# Side-chain swaps in a nanobody against FliT

The target is the flagellar protein FliT from Psychrosphaera.

Target sequence: MATFLATIKSDFDTALKSKDVEQLESVLNRFDESCKTEIESEADILKKEVLIKQCITLHKQIEADLLKARHEIREQIHSAKTNGKKINKYLNV

Starting nanobody, numbered sequentially along the chain: QVQLVETGGGLVQPGGSLRLSCTASGFTSSIKLVTWYRQAPGKQRELVAVIIIFINLKNYTDSVRGRFTISRDNTKNMVYLQMNSLKPEDTAVYYCNVYGNTSWGQGTQVTVSS

Predicted complex (target, then binder):
């Protein structure tokens, strides 16, 4: 797994465990932007394909973890500055 | 596994346009990456365009960049390939597929000829 993805996963797990919706929103934004930037900058077609697969795999994991936790963080989402906007996009709501 | 149906092919003159559609059963929530391929007679199937859905990132093979546009509608049931400024070398059967799917649709024939 690419180094930036390992950092994202760690930060996401930490934010989710603490139920910190502001931090979750920040990590999800950084994940999306980092995936785009890293994929676009990779010139080697084989490495790009591996990177795309790694990004999709982590995206699926994050969606599953958010779905499991959605009821536990519901109050924090409602009180968050962002109102859980990015989280809700991952939940397809 | 996902069942794929490609439509929108046809016969068109050079410089013309076509819009291909990709429809998939179960297309709504589990699909993260959609790719368009094409296969000309006697050639290997080649990648044409890809969309990574969660970041709306689009990429194209060099021979179609600037002429073709991959997109999806808001319902997530359909993915399109808009093909402009068509050339005879674009003549092929066009296929869509999704990441992890091993089944192929029948494809849709695109023929660019005078």
């Amino acid at each position: 797994m690419a180094t930036f993805l390992a950092t994202i996963k760690s930060d996401f797990d930490t934010a989710l465990k603490s139920k910190d919706v502001e931090q979750l929103e920040s990590v999800l934004n950084r994940f999306d932007e980092s995936c785009k930037t890293e994929i676009e900058s990779e010139a080697d077609i084989l490495k790009k394909e591996v990177l795309i697969k790694q990004c999709i795999t982590l995206h699926k994991q994050i969606e599953a973890d958010l779905l499991k936790a959605r009821h536990e963080i519901r109050e924090q989402i409602h009180s968050a500055k962002t109102n859980g906007k990015k989280i809700n996009k991952y939940l397809n709501v | 596994q996902v069942q794929l149906v490609e439509t929108g092919g046809g016969l068109v003159q050079p410089g013309g346009s076509l819009r291909l559609s990709c429809t998939a059963s179960g297309f709504t929530s589990s699909i993260k990456l959609v790719t368009w391929y094409r296969q000309a007679p006697g050639k290997q199937r080649e990648l044409v365009a890809v969309i990574i859905i969660f970041i709306n990132l689009k990429n194209y093979t060099d021979s179609v960049r600037g002429r073709f546009t991959i997109s999806r509608d808001n319902t997530k049931n359909m993915v399109y390939l808009q093909m402009n400024s068509l050339k005879p070398e674009d003549t092929a059967v066009y296929y869509c597929n999704v990441y992890g799917n091993t089944s192929w649709g029948q494809g849709t024939q695109v023929t660019v000829s005078s």

Every structure and every effect on binding described here comes from computation, not experiment.

## Trial 1

The nanobody receives three swaps: K32P in CDR1, I53T in CDR2 and Y99W in CDR3. K32 lies against target I56, H59 and K60 and forms a salt bridge with E63. Binder I53 has no stable contact, and Y99 only grazes target K53.

The combination is predicted to be beneficial and becomes the running best. P32 keeps only target I56, T53 stays out of contact, and W99 rests on target K53 and I56. The larger ring may compensate for the lost salt bridge, although no single swap can be credited.

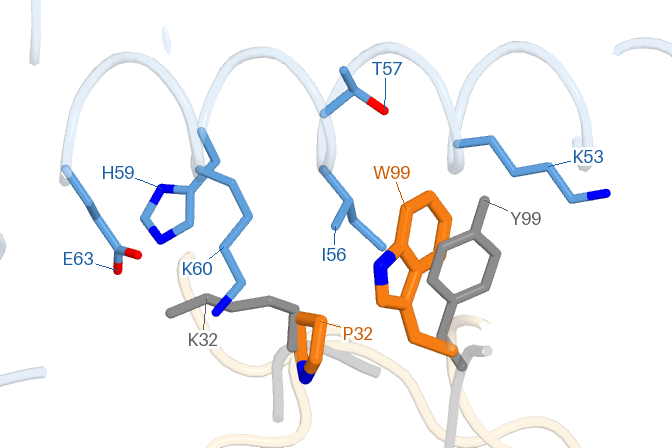
K32P and Y99W near target K53, I56, H59, K60 and E63, with old side chains gray, new ones orange and target residues blue. The close-ups each come from a single predicted structure, whose polar contacts are dashed; some don't hold up in repeat predictions, and the text doesn't count them.

## Trial 2

S30W and P32A in CDR1 are paired with N59G in CDR2. Beforehand, S30 brushes target K60, P32 touches target I56, and N59 hydrogen-bonds to target K48.

The prediction is strongly deleterious, and the running best stands. The variant cannot be placed reliably on FliT. Losing the hydrogen bond, adding bulk and freeing a backbone that proline had restrained could each contribute.

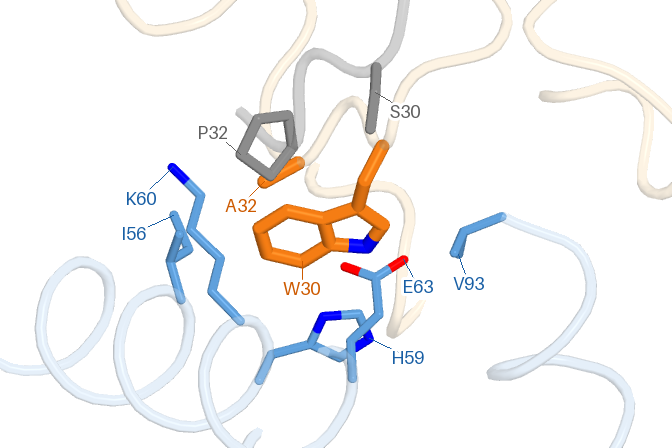
S30W and P32A beside target I56, H59, K60, E63 and V93.

## Trial 3

Both I52W and I55T fall in CDR2. Binder I52 meets the target's own I52, while binder I55 sits against target D32, C35 and K36, with a backbone hydrogen bond to K36.

Together they are predicted to be highly deleterious, and neither is kept. No dependable model of the complex emerges. Tryptophan may be too large for its site, or threonine too small and polar to replace isoleucine.

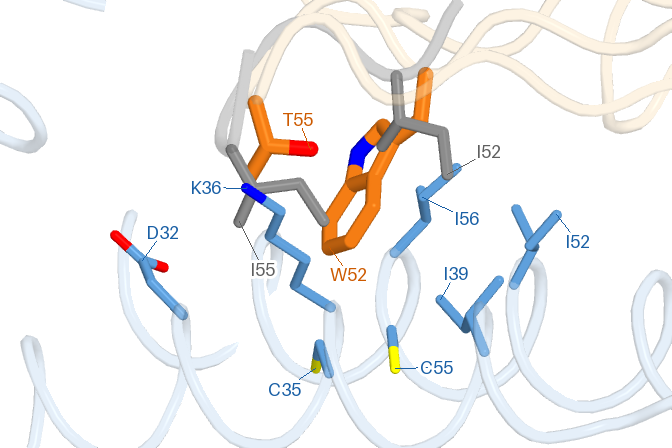
I52W and I55T with target D32, C35, K36, I52 and I56.

## Trial 4

The swaps are L33N in CDR1 and I52Q in CDR2. L33 contacts target I52 and I56, and binder I52 shares the first of those partners.

This pair is predicted to be severely deleterious and is dropped. The binding geometry becomes uncertain. A plausible cause is that amides give up favorable interactions with water when buried against isoleucines, whose side chains offer no hydrogen bonds in return.

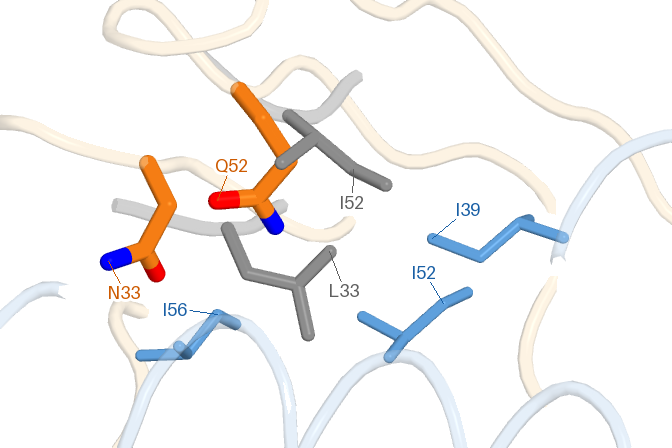
L33N and I52Q alongside target I39, I52 and I56.

## Trial 5

V34M changes a CDR1 residue with no regular target partner, while I52V shortens the CDR2 side chain that touches target I52.

The predicted effect is beneficial, and both swaps enter the running best. M34 remains out of contact, but V52 reaches target I56 as well as I52. Elsewhere, framework L47 gains target E49 and binder F54 gains target D32. The smaller, still hydrophobic valine may let the surfaces settle closer, though an indirect effect of M34 is also possible.

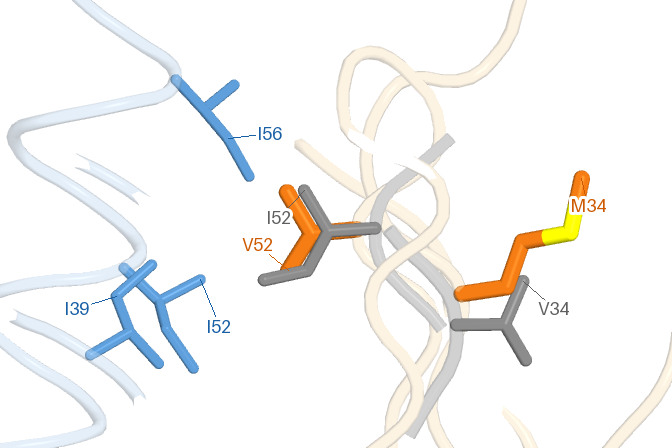
I52V and V34M, shown with target I39, I52 and I56.

## Trial 6

CDR2 takes F54N and L57R. The F54 ring lies against target F31, D32 and H59, and L57 against target I39 and E40.

The pair is predicted to be strongly deleterious, leaving the running best unchanged. No trustworthy placement is found. Arginine could in principle pair with target E40, but stripping two hydrophobic side chains from the interface probably costs more than such a pairing could return.

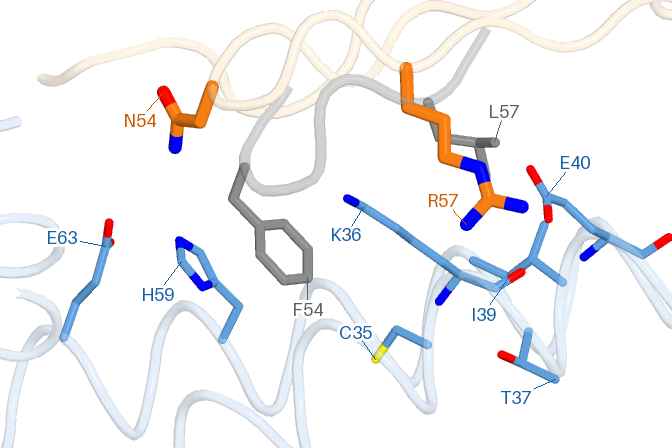
F54N and L57R, with the variant laid onto the earlier design's pose, near target C35, K36, I39, E40 and H59.

## Trial 7

A single swap, P32R, replaces the CDR1 proline that touches target I56.

It is predicted to be neutral, so proline stays. R32 spans target I56, H59 and K60, hydrogen-bonds to H59 and forms a salt bridge with E63. Binder S30 also gains a hydrogen bond to target E63, and F54 reaches target C55. However, binder L47 loses target I45 and E49, and V52 loses target I56. Gains on one side of the interface appear to be cancelled by losses on the other.

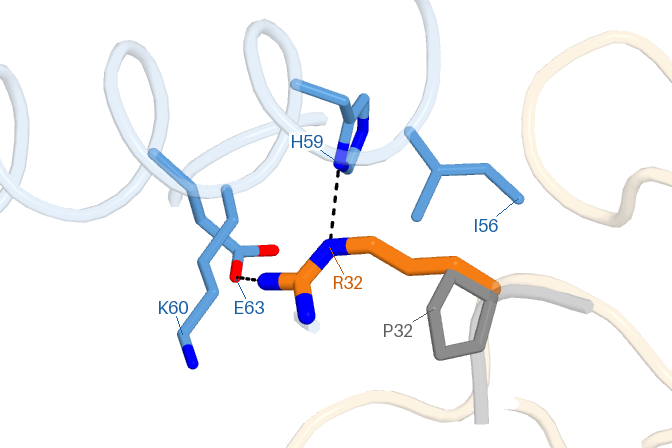
P32R next to target I56, H59, K60 and E63.

## Trial 8

I55Y and L57H in CDR2 accompany W99Y, a reversion in CDR3. I55 contacts target D32, C35 and K36; L57 covers target I39 and E40; and W99 leans on target K53 and I56.

A large deleterious effect is predicted, and the set is discarded. Without a reliable structure, the new contacts are unknown. The rings may fit poorly where branched aliphatic chains sat, and tyrosine offers less surface than tryptophan.

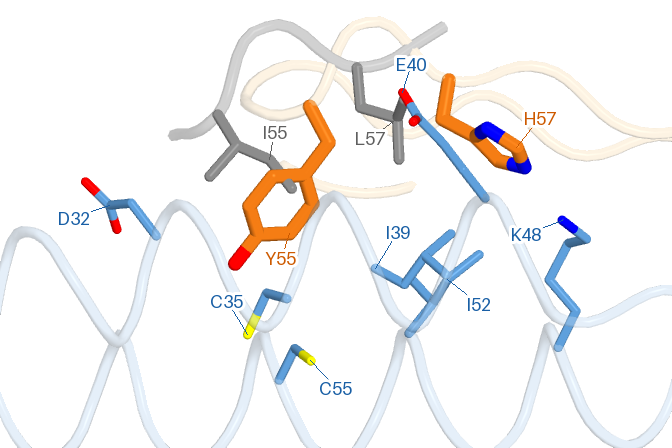
I55Y and L57H among target D32, C35, I39, E40 and K48.

## Trial 9

This trial combines S29K and P32V in CDR1 with W99M in CDR3. S29 has no consistent contact, P32 touches target I56, and W99 touches target K53 and I56.

The result is predicted to be highly deleterious, so the running best holds. K29 finds no partner, and V32 and M99 retain their predecessors' contacts. The losses lie elsewhere: binder L33 leaves target I52, and L47 leaves target I45 and E49. This suggests a shift in how the nanobody sits, which cannot be traced to one swap.

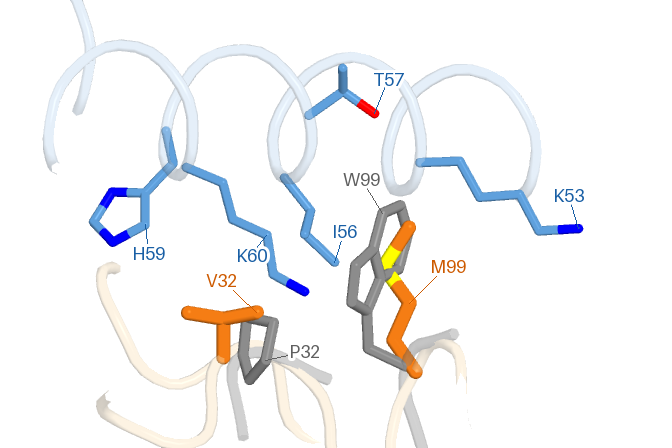
W99M and P32V with target K53, I56, T57, H59 and K60.

## Trial 10

K58R in CDR2 and G100D in CDR3 alter two residues that lack persistent contact with FliT.

The pair is predicted to be beneficial and is carried forward. Neither new residue engages the target, although binder F54 gains target C55. An indirect adjustment of the loops is conceivable, but the contacts do not show how either swap would cause it.

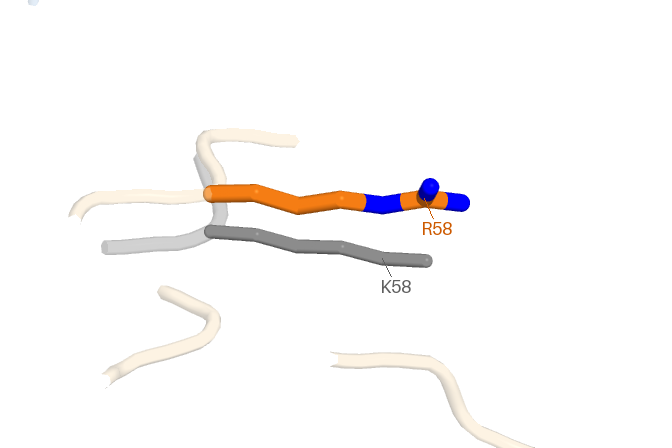
K58R, with no target residue close enough to be drawn.

## Trial 11

F54N is now tried alone. In the running best, this CDR2 phenylalanine is surrounded by target F31, D32, C35, C55, I56 and H59.

The swap is predicted to be severely deleterious and is not kept. As in trial 6, the nanobody has no well-defined position, so F54N suffices for that effect without L57R. The ring likely anchors the binder in a largely hydrophobic site that a small, polar amide cannot fill.

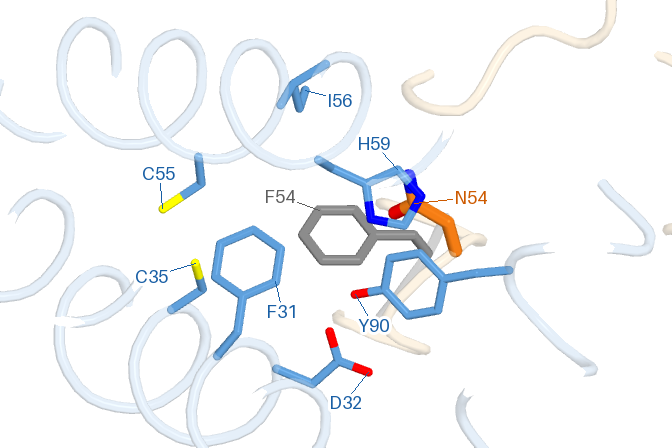
F54N amid target F31, D32, C35, C55, I56, H59 and Y90.

## Trial 12

L33F in CDR1 and N59Y in CDR2 each introduce an aromatic ring. L33 lies across target I52 and I56, and N59 hydrogen-bonds to target K48.

The prediction is strongly deleterious, and both swaps are set aside. F33 holds only target I56, while Y59 rests on target I45 and K48 without the hydrogen bond. Binder V52 loses target I52 and I56, and F54 loses target C55. The added bulk may prop the central surfaces apart.

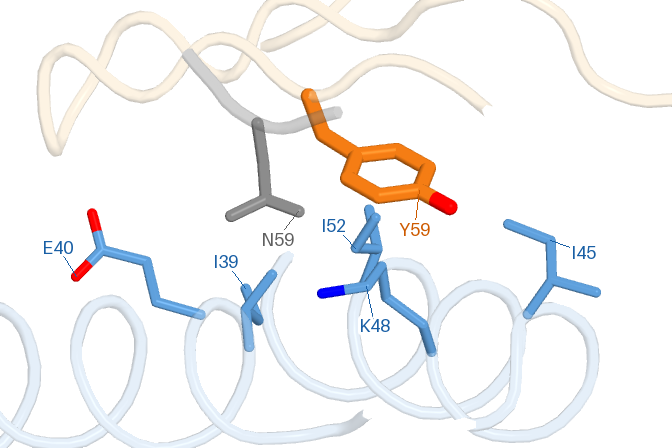
N59Y near target I39, E40, I45, K48 and I52.

## Trial 13

Within CDR2, the reversion V52I comes with N59H. V52 touches target I52 and I56, and N59 makes its hydrogen bond to target K48.

These swaps are predicted to be highly deleterious, and the running best is retained. Binder I52 reaches only target I52, and binder H59 touches target K48 without hydrogen bonding. L33 also loses target I52, and L47 loses target I45 and E49. This fits the idea that valine allows closer seating, though histidine may share the responsibility.

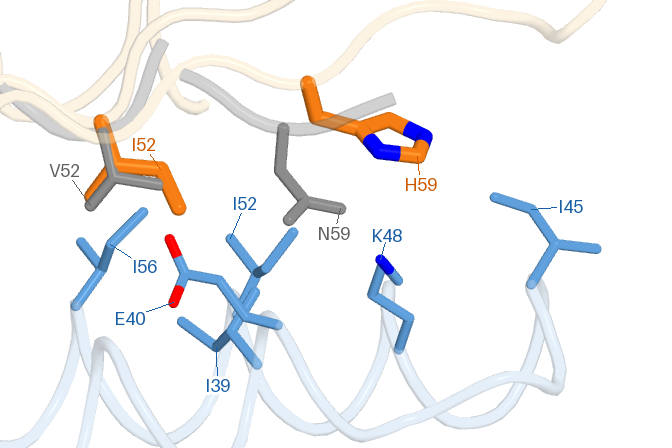
V52I and N59H beside target I45, K48, I52 and I56.

## Trial 14

N59G, on its own, removes the CDR2 side chain at the position that hydrogen-bonds to target K48.

It is predicted to be deleterious, so asparagine remains. G59 makes no lasting contact. The missing hydrogen bond is the simplest explanation, and one shared with the tyrosine and histidine variants, although glycine's flexibility may also matter.

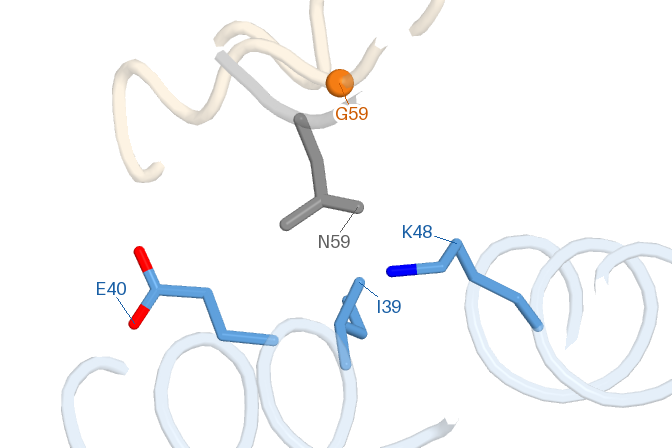
N59G with target I39, E40 and K48.

## Trial 15

S30N exchanges one small polar residue for another in CDR1. At this stage, S30 has no stable partner on FliT.

A beneficial effect is predicted, and the swap joins the running best. N30 has no stable partner either, so the contacts leave the gain unexplained.

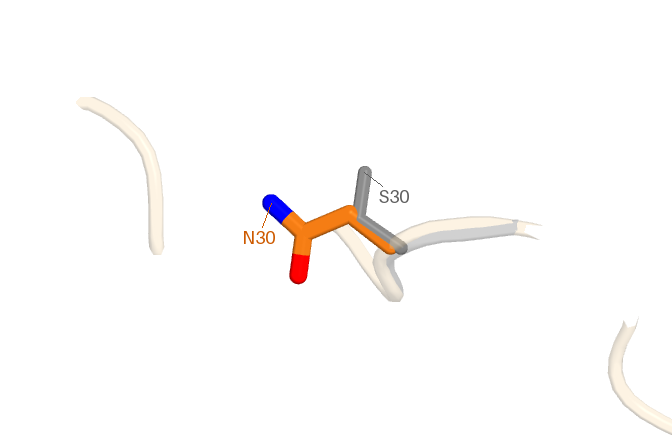
S30N, with no target residue within drawing distance.

## Trial 16

P32Y in CDR1 is combined with F54V and N59H in CDR2. P32 touches target I56 and K60, and F54 sits among target F31, D32, C35, C55, I56 and H59. Binder N59 both lies against and hydrogen-bonds to target K48.

The trio is predicted to be strongly deleterious and is rejected. Its arrangement on FliT is unresolved. Earlier single swaps point to the loss of F54 and N59 as likely causes, while the role of tyrosine is unknown.

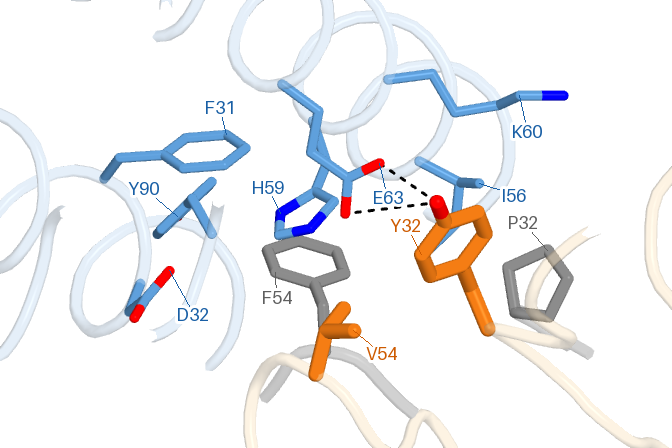
F54V and P32Y near target F31, D32, I56, H59, K60 and E63.

## The final design and what FliT asks of a binder

The overall best is the design from trial 15, carrying S30N, K32P, V34M, I52V, I53T, K58R, Y99W and G100D. Together these swaps are predicted to be strongly beneficial relative to the start, and the interface is modelled with confidence.

Final sequence: QVQLVETGGGLVQPGGSLRLSCTASGFTSNIPLMTWYRQAPGKQRELVAVIVTFINLRNYTDSVRGRFTISRDNTKNMVYLQMNSLKPEDTAVYYCNVWDNTSWGQGTQVTVSS

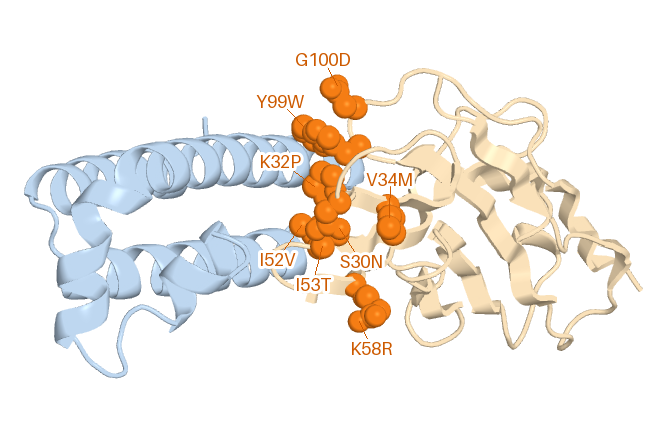
The whole final complex, with the target pale blue, the binder pale orange and side chains that differ from the start as orange spheres.

The predictions favor a closely fitted hydrophobic surface against FliT's helices. The clearest preference is for phenylalanine at binder position 54, among target F31, C35, C55, I56 and H59. Around it, aliphatic binder residues L33, V50 and V52 cover the patch formed by target I52 and I56, while I55 and L57 follow the target helix from D32 to E40. Binder W99 supplies a broad ring against target K53, I56 and K60, though its benefit is never isolated.

Among polar contacts, the predictions favor asparagine at 59, hydrogen-bonded to target K48. The framework also takes part, with Y37 hydrogen-bonding to target E49 and L47 touching target I45 and E49. Binder position 32 accepts proline or arginine about equally, so an extra salt bridge need not improve predicted binding.

The predictions argue most directly against a small polar residue at 54 and against losing the hydrogen bond at 59. On the less certain evidence of combined swaps, they also disfavor bulky rings or polar side chains at binder positions 33, 52, 55 and 57.